The target was a bacterial DUF3791 domain-containing protein, and the site was a largely helical patch rich in acidic side chains. The binder was an antibody Fv.

Target sequence: MMTDEKIKNSSELEFAVFCIENVAAKLGVDAERVYQAFTEQSDILNGYIVPEYEVLHTQSREYIVDDLLDLMKERGVEV

Starting design: VH: QVQLVQSGAEVKKPGASVKVSCKAFGYTFESQLMHWVRQAPGQGLEWVGWIIFDDGEARYAQKFQGRVTMTRDTSISTAYMELSRLRSDDTAVYYCARSIDKRFRIVIAYWGQGTMVTVSS VL: DIQMTQSPSSVSASVGDRVTIACQASQSVRHRLNWYQQRPGKAPQLLIYKASNLHSGVPSRFSGSGSGTDFTLTINSLQPEDFATYYCQQVLRLPFTFGGGTKLEIK

A model of the two together, with the target as the first chain:
């Protein structure tokens, strides 16, 4: 997880975990699969979730999950 | 329907501060973002910042950082914007505006009537 | 900051015309683009959010399209009440910048 991470504080870490777990719940898969999709198949964790924390964390869970699913489609990422 | 009613026009001298209020009326109030946007006479719209009603967390455009403070009082459904060390180029109409709903907090939908703040010597 | 450029800065058109207004972002904002209408002396009003979603109560002659950096607001069959200034706004990154506006005048 930490080899390419830009997570700088606990709030961003907590938010990253929130995103991964809620996407996993929505898709009905293990969180590890989503983590791998966001860090190995794509740069979604370090290239989007962490840098966009300031705006993204202020949105609802439903919005955040739908936004991340849309981003996965845009980047051809599946779990 | 949501209505936002702002405090009245203000005339200030350079170096002073102004505090604009924005009271929400309407349906059951839910946790929302209150945005503040200003418009200088004859000019376009400029985003100043927002405040989250639930916890009071606020974010400001960099050019206002250190001069603006946004607060709220949830018991009376009122948001406030205070701008300090006023300059003549702060002369503008200041709008409060609420997000469309709790799901799309970055979408501004309901605007107050605006508060004219005039800064002149 | 993400800069938003609107064109044209003004346009004159007749009732019944189709008008298009362009908005360009200095970098991709994906679909996080809103459109507002401001009539003279009034507060802005939301028309479209998320690039193409029509806000409740907005007439169907208004539509939005685009993603990334290039966006369009279209007004089909222009009506007299559409005389206003139109603003785009990106909501990807702070500060949530607006375009410079497009003033629509009805002949």
């Amino acid at each position: 997880m930490m080899t390419d991470e830009k997570i700088k504080n606990s709030s961003e870490l907590e938010f990253a975990v929130f995103c991964i777990e809620n996407v996993a719940a929505k898709l009905g898969v293990d969180a590890e699969r989503v983590y791998q999709a966001f860090t190995e198949q794509s740069d979604i964790l370090n290239g989007y979730i962490v840098p966009e924390y300031e705006v993204l964390h202020t949105q609802s869970r439903e919005y955040i999950v739908d936004d991340l699913l849309d981003l996965m489609k845009e980047r051809g990422v599946e779990v | 329907q949501v209505q936002l009613v702002q405090s009245g026009a203000e005339v200030k001298k350079p170096g002073a501060s102004v505090k604009v209020s924005c009271k929400a009326f309407g349906y059951t109030f839910e946790s929302q973002l209150m945005h503040w946007v200003r418009q200088a006479p004859g000019q376009g719209l400029e985003w100043v910042g927002w405040i989250i009603f639930d916890d009071g967390e606020a974010r400001y455009a960099q050019k206002f950082q250190g001069r603006v403070t946004m607060t709220r009082d949830t018991s009376i459904s009122t948001a406030y914007m205070e701008l300090s060390r006023l300059r003549s180029d702060d002369t503008a109409v200041y709008y409060c505006a609420r997000s469309i709903d709790k799901r799309f907090r970055i979408v501004i939908a309901y605007w107050g009537q605006g508060t004219m703040v005039t800064v002149s010597s | 900051d993400i800069q938003m450029t609107q064109s044209p800065s003004s346009v004159s058109a007749s009732v019944g015309d189709r008008v298009t207004i362009a908005c360009q972002a200095s970098q991709s904002v994906r679909h996080r683009l809103n459109w507002y209408q401001q009539r003279p002396g009034k507060a802005p009003q939301l028309l479209i959010y998320k690039a193409s979603n029509l806000h409740s109560g907005v007439p169907s002659r208004f539509s939005g399209s685009g993603s990334g950096t290039d966006f369009t607001l279209t007004i089909n069959s222009l009506q007299p009440e559409d005389f206003a200034t139109y603003y785009c706004q990106q909501v990807l990154r702070l500060p949530f910048t607006f375009g410079g506006g497009t003033k629509l005048e009805i002949k």

Residues are numbered sequentially along each chain, not by an antibody scheme. On the target, the acids E52, E54, E62, D66, D67, D70 and E74 shared the site with two tyrosines, Y48 and Y63, the nonpolar V55 and L71, and a polar stretch from H57 to S60. All structures and outcomes here were computed, and none was confirmed by experiment. Each mutant was made from the best design so far, called the working design, and compared with it.

With heavy-chain L33->Y, in CDR-H1, the antibody was predicted to bind less avidly. The leucine had only grazed target T58 and Q59, whereas the tyrosine packed against T58 and hydrogen-bonded to its backbone. However, heavy-chain W50, I52 and E57 lost their respective contacts with target V55, T58 and H57. The larger ring probably gained its hold at its neighbours' expense, and the leucine stayed.

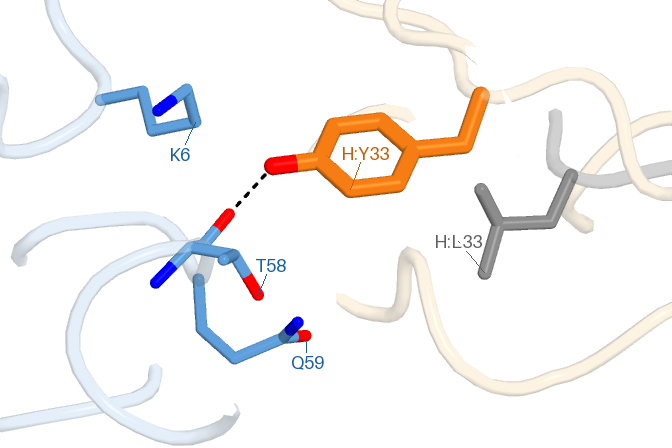
Heavy-chain L33->Y near target T58 and Q59, with the old side chain in gray, the new one in orange and target residues in blue. Dashes in these pictures mark polar contacts in a single prediction; only those that persist from model to model count as bonds in the text.

The light-chain L94->R mutant, in CDR-L3, looked like a far worse binder in the prediction and was dropped. The leucine had rested against target E54 and V55. The mutant could not be placed reliably on the target, so its contacts were unknown. Arginine might seem a natural partner for a glutamate, but this spot may have needed compact, nonpolar packing.

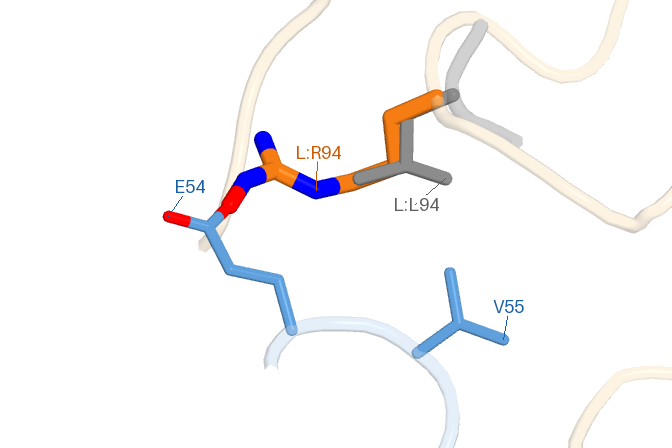
Light-chain L94->R beside target E54 and V55.

Heavy-chain R103->G, in CDR-H3, amounted to a neutral change for modelled binding, so the arginine remained. Its packing on target E62 and salt bridges to E62 and D66 gave way to a hydrogen bond from the glycine backbone to target S60. Heavy-chain E57 also lost its bond to target H57. The salt bridges apparently brought little net benefit, as often happens when water competes for the charges.

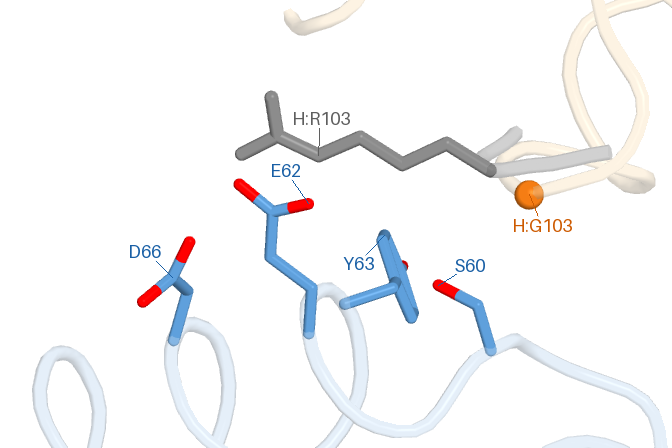
Heavy-chain R103->G with target S60, E62, Y63 and D66.

With heavy-chain I106->Y, also in CDR-H3, binding was expected to weaken, and the change was set aside. The isoleucine had lightly brushed target V55, Q59 and Y63. Tyrosine pressed against Q59 and Y63, but light-chain L94 lost its packing on target E54, suggesting that the added bulk disturbed the fit nearby.

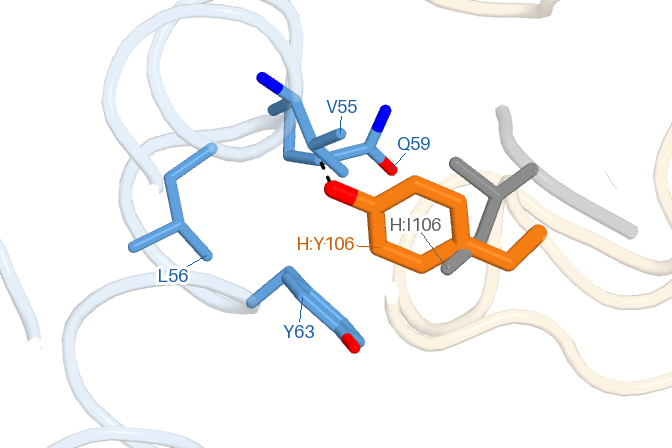
Heavy-chain I106->Y among target V55, L56, Q59 and Y63.

The light-chain L92->Y mutant, in CDR-L3, came out as a better predicted binder and became the working design. Where leucine had scarcely reached target E52 and V55, tyrosine lay against target Y48 and E52. The broad ring seemed to fill available space without costing contacts elsewhere.

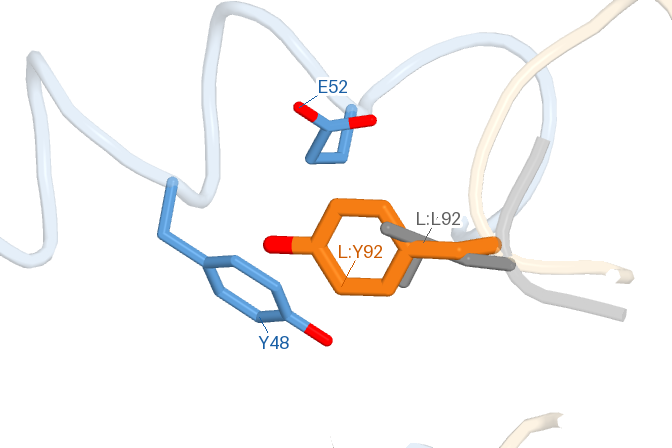
Light-chain L92->Y next to target Y48 and E52.

Heavy-chain R105->N, in CDR-H3, counted as neutral for computed binding and was not adopted. Asparagine preserved the hydrogen bond to the backbone of target T58 but gave up the packing and hydrogen bond with target Q59. Heavy-chain R103 also lost its salt bridge to target E62. The contacts alone did not explain why these losses were tolerated.

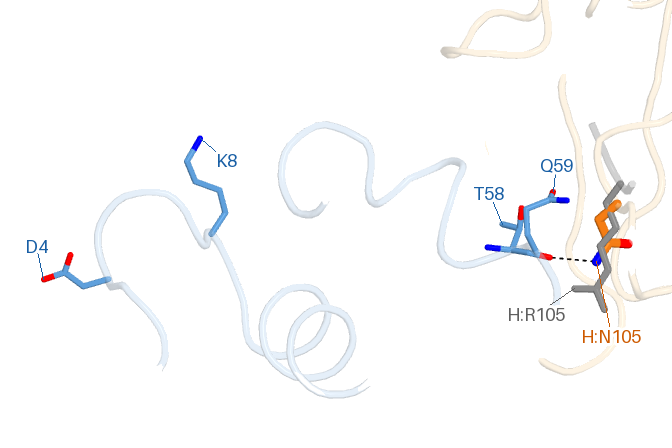
Heavy-chain R105->N with target D4, K8, T58 and Q59.

With light-chain R30->N, in CDR-L1, the antibody was predicted to bind far less avidly, so the arginine stayed. It had formed salt bridges with target D67 and E74, hydrogen-bonded to Y48 and the D67 backbone, and leaned on L71. No trustworthy structure emerged for the mutant complex. A short, neutral asparagine presumably lacked both the reach and the charge to maintain that network.

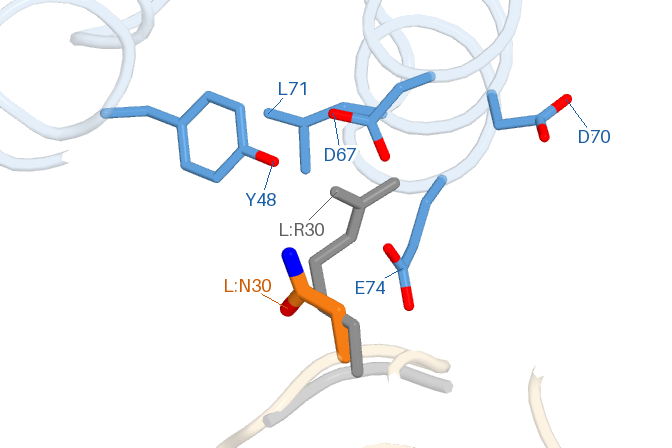
Light-chain R30->N near target Y48, D67, L71 and E74.

The heavy-chain R103->Y mutant looked like a better binder in the calculation and was carried forward. In the working design, the arginine had offered just a salt bridge to target E62. Tyrosine packed against target E62 and Y63 and hydrogen-bonded to D66. A ring with a polar tip apparently suited this acidic helix better than a flexible positive charge did.

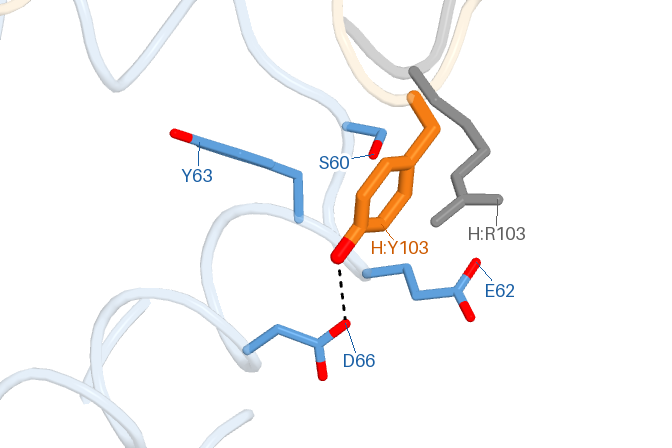
Heavy-chain R103->Y alongside target E62, Y63 and D66.

Heavy-chain W50->S, in CDR-H2, was a downgrade to predicted binding and was discarded. Tryptophan had sat against target T58, while serine made no lasting contact, and light-chain L94 lost its packing on target E54. The large indole may have supported the neighbouring interface as well as touching the target itself.

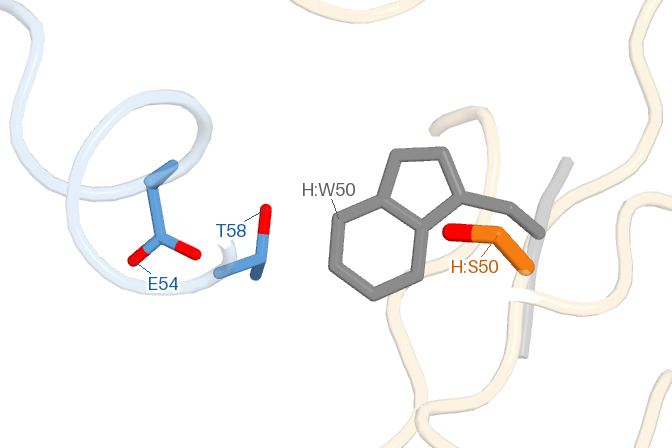
Heavy-chain W50->S beside target E54 and T58.

With heavy-chain Y103->L, modelled binding weakened, and the tyrosine was retained. Leucine still packed against target E62 and Y63 but could not hydrogen-bond to D66. Either that bond or the flat ring could have been what it lacked.

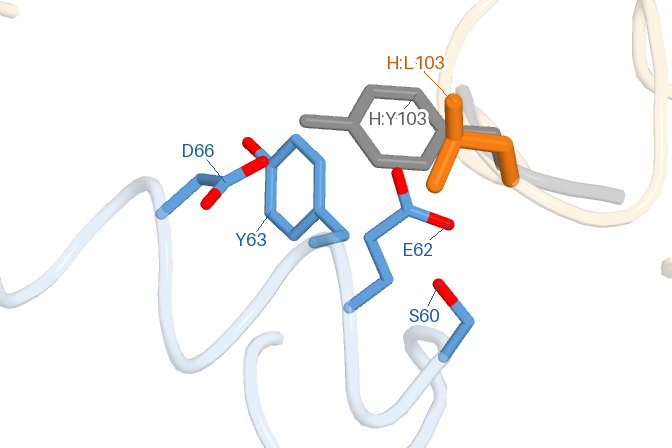
Heavy-chain Y103->L with target E62, Y63 and D66.

The heavy-chain Y103->M mutant also appeared to be a worse binder in the prediction and was not kept. Methionine held on to target E62 and Y63, and heavy-chain R105 gained packing on target T58, but the bond to target D66 was again missing. A more flexible nonpolar side chain did not seem to compensate.

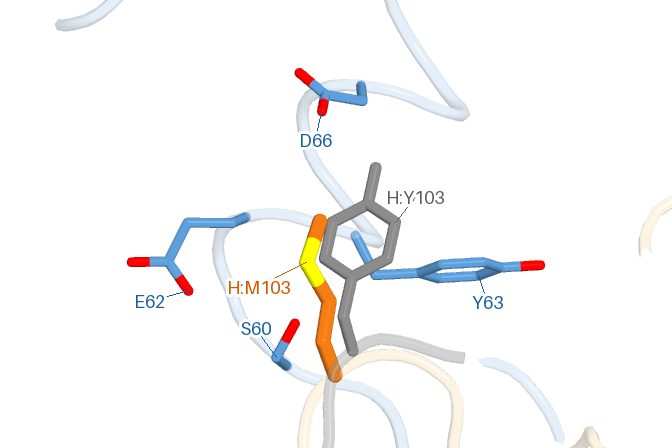
Heavy-chain Y103->M near target E62, Y63 and D66.

Light-chain Y92->F was essentially neutral for expected binding, leaving the tyrosine in place. Both rings lay against target Y48 and E52. Because phenylalanine is tyrosine without the hydroxyl, the earlier gain at this position most likely came from the ring.

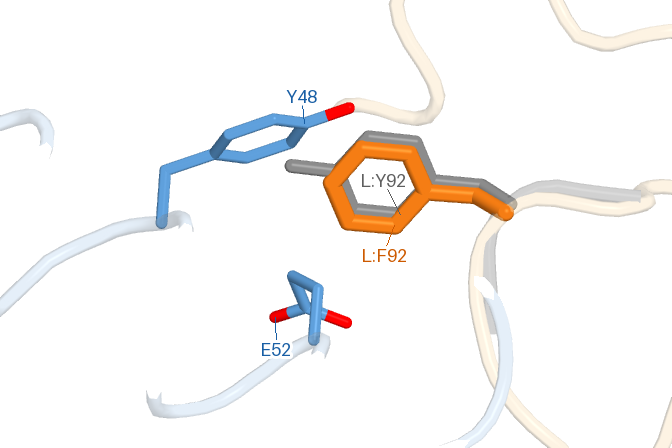
Light-chain Y92->F beside target Y48 and E52.

With heavy-chain I52->T, in CDR-H2, the antibody was predicted to bind much as before, and the working design stood. Isoleucine had packed against target T58, whereas threonine found no stable partner, and light-chain L94 slipped off target E54. Neither contact seemed essential, which cautions against blaming earlier setbacks on the lost E54 packing alone.

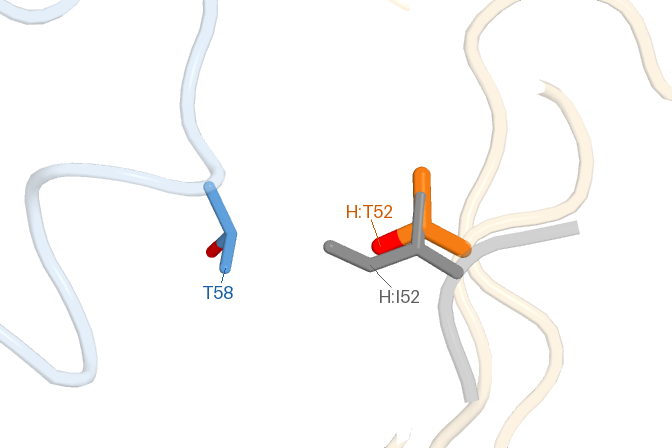
Heavy-chain I52->T next to target T58.

The heavy-chain Y103->F mutant emerged as a poorer predicted binder and was rejected. Phenylalanine lost the hydrogen bond to target D66 and only skimmed Q59, S60, E62 and Y63, although heavy-chain I106 gained packing on target Q59. Here the hydroxyl appeared to matter, perhaps because its bond also held the ring against the helix.

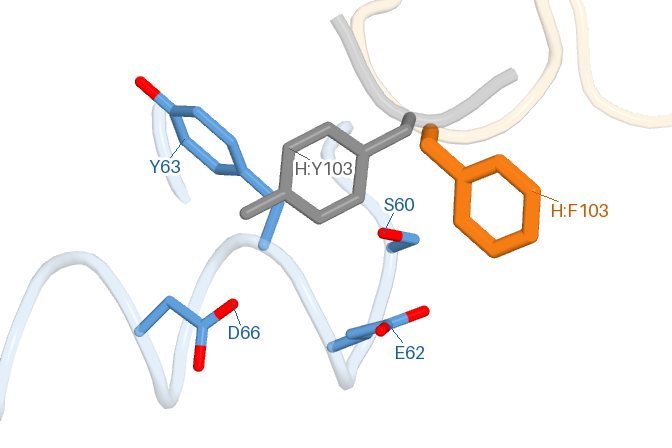
Heavy-chain Y103->F among target S60, E62, Y63 and D66.

Light-chain R32->K, in CDR-L1, was an upgrade to computed binding and joined the working design. Like arginine, lysine hydrogen-bonded to target Y48 and Y63 and formed a salt bridge with D67. Nearby, light-chain R30 regained a hydrogen bond to the backbone of target D67. The smaller charged tip may have let its neighbour settle, though such similar contacts left the reason uncertain.

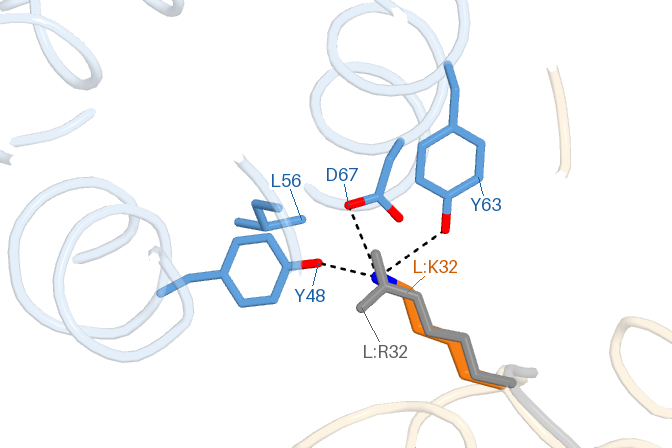
Light-chain R32->K with target Y48, L56, Y63 and D67.

The best design overall therefore carried light-chain L92->Y, heavy-chain R103->Y and light-chain R32->K. It was predicted to bind far better than the starting design, and its interface was modelled with confidence.

Final design: VH: QVQLVQSGAEVKKPGASVKVSCKAFGYTFESQLMHWVRQAPGQGLEWVGWIIFDDGEARYAQKFQGRVTMTRDTSISTAYMELSRLRSDDTAVYYCARSIDKYFRIVIAYWGQGTMVTVSS VL: DIQMTQSPSSVSASVGDRVTIACQASQSVRHKLNWYQQRPGKAPQLLIYKASNLHSGVPSRFSGSGSGTDFTLTINSLQPEDFATYYCQQVYRLPFTFGGGTKLEIK

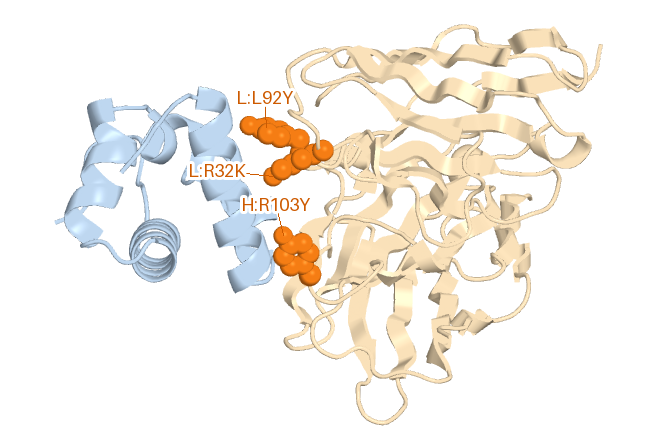
The whole final complex, with the target in pale blue, the binder in pale orange and the side chains that differ from the start as orange spheres.

For this target, the predictions favored positive charges facing the acids around D67. That meant a long arginine at light-chain 30, reaching target D67 and E74, and lysine in preference to arginine at light-chain 32. Light-chain K50, light-chain R93 and heavy-chain R59 made further salt bridges in the final model, to target D70, E52 and E54 respectively, though these positions were never varied.

The predictions also favored well-placed rings. At light-chain 92, either tyrosine or phenylalanine served to cover target Y48 and E52. At heavy-chain 103, tyrosine beat every alternative tried, combining packing on target E62 and Y63 with a hydrogen bond to D66. Around target E54, V55 and T58, light-chain L94 and heavy-chain W50 were worth keeping, while heavy-chain 52 and 105 tolerated smaller polar residues.

The changes to avoid, by these predictions, were above all trading light-chain R30 for a short neutral residue and putting arginine at light-chain 94. Shrinking heavy-chain W50 to serine also hurt, as did tyrosine at heavy-chain 33 or 106, where the ring made new contacts while others were lost.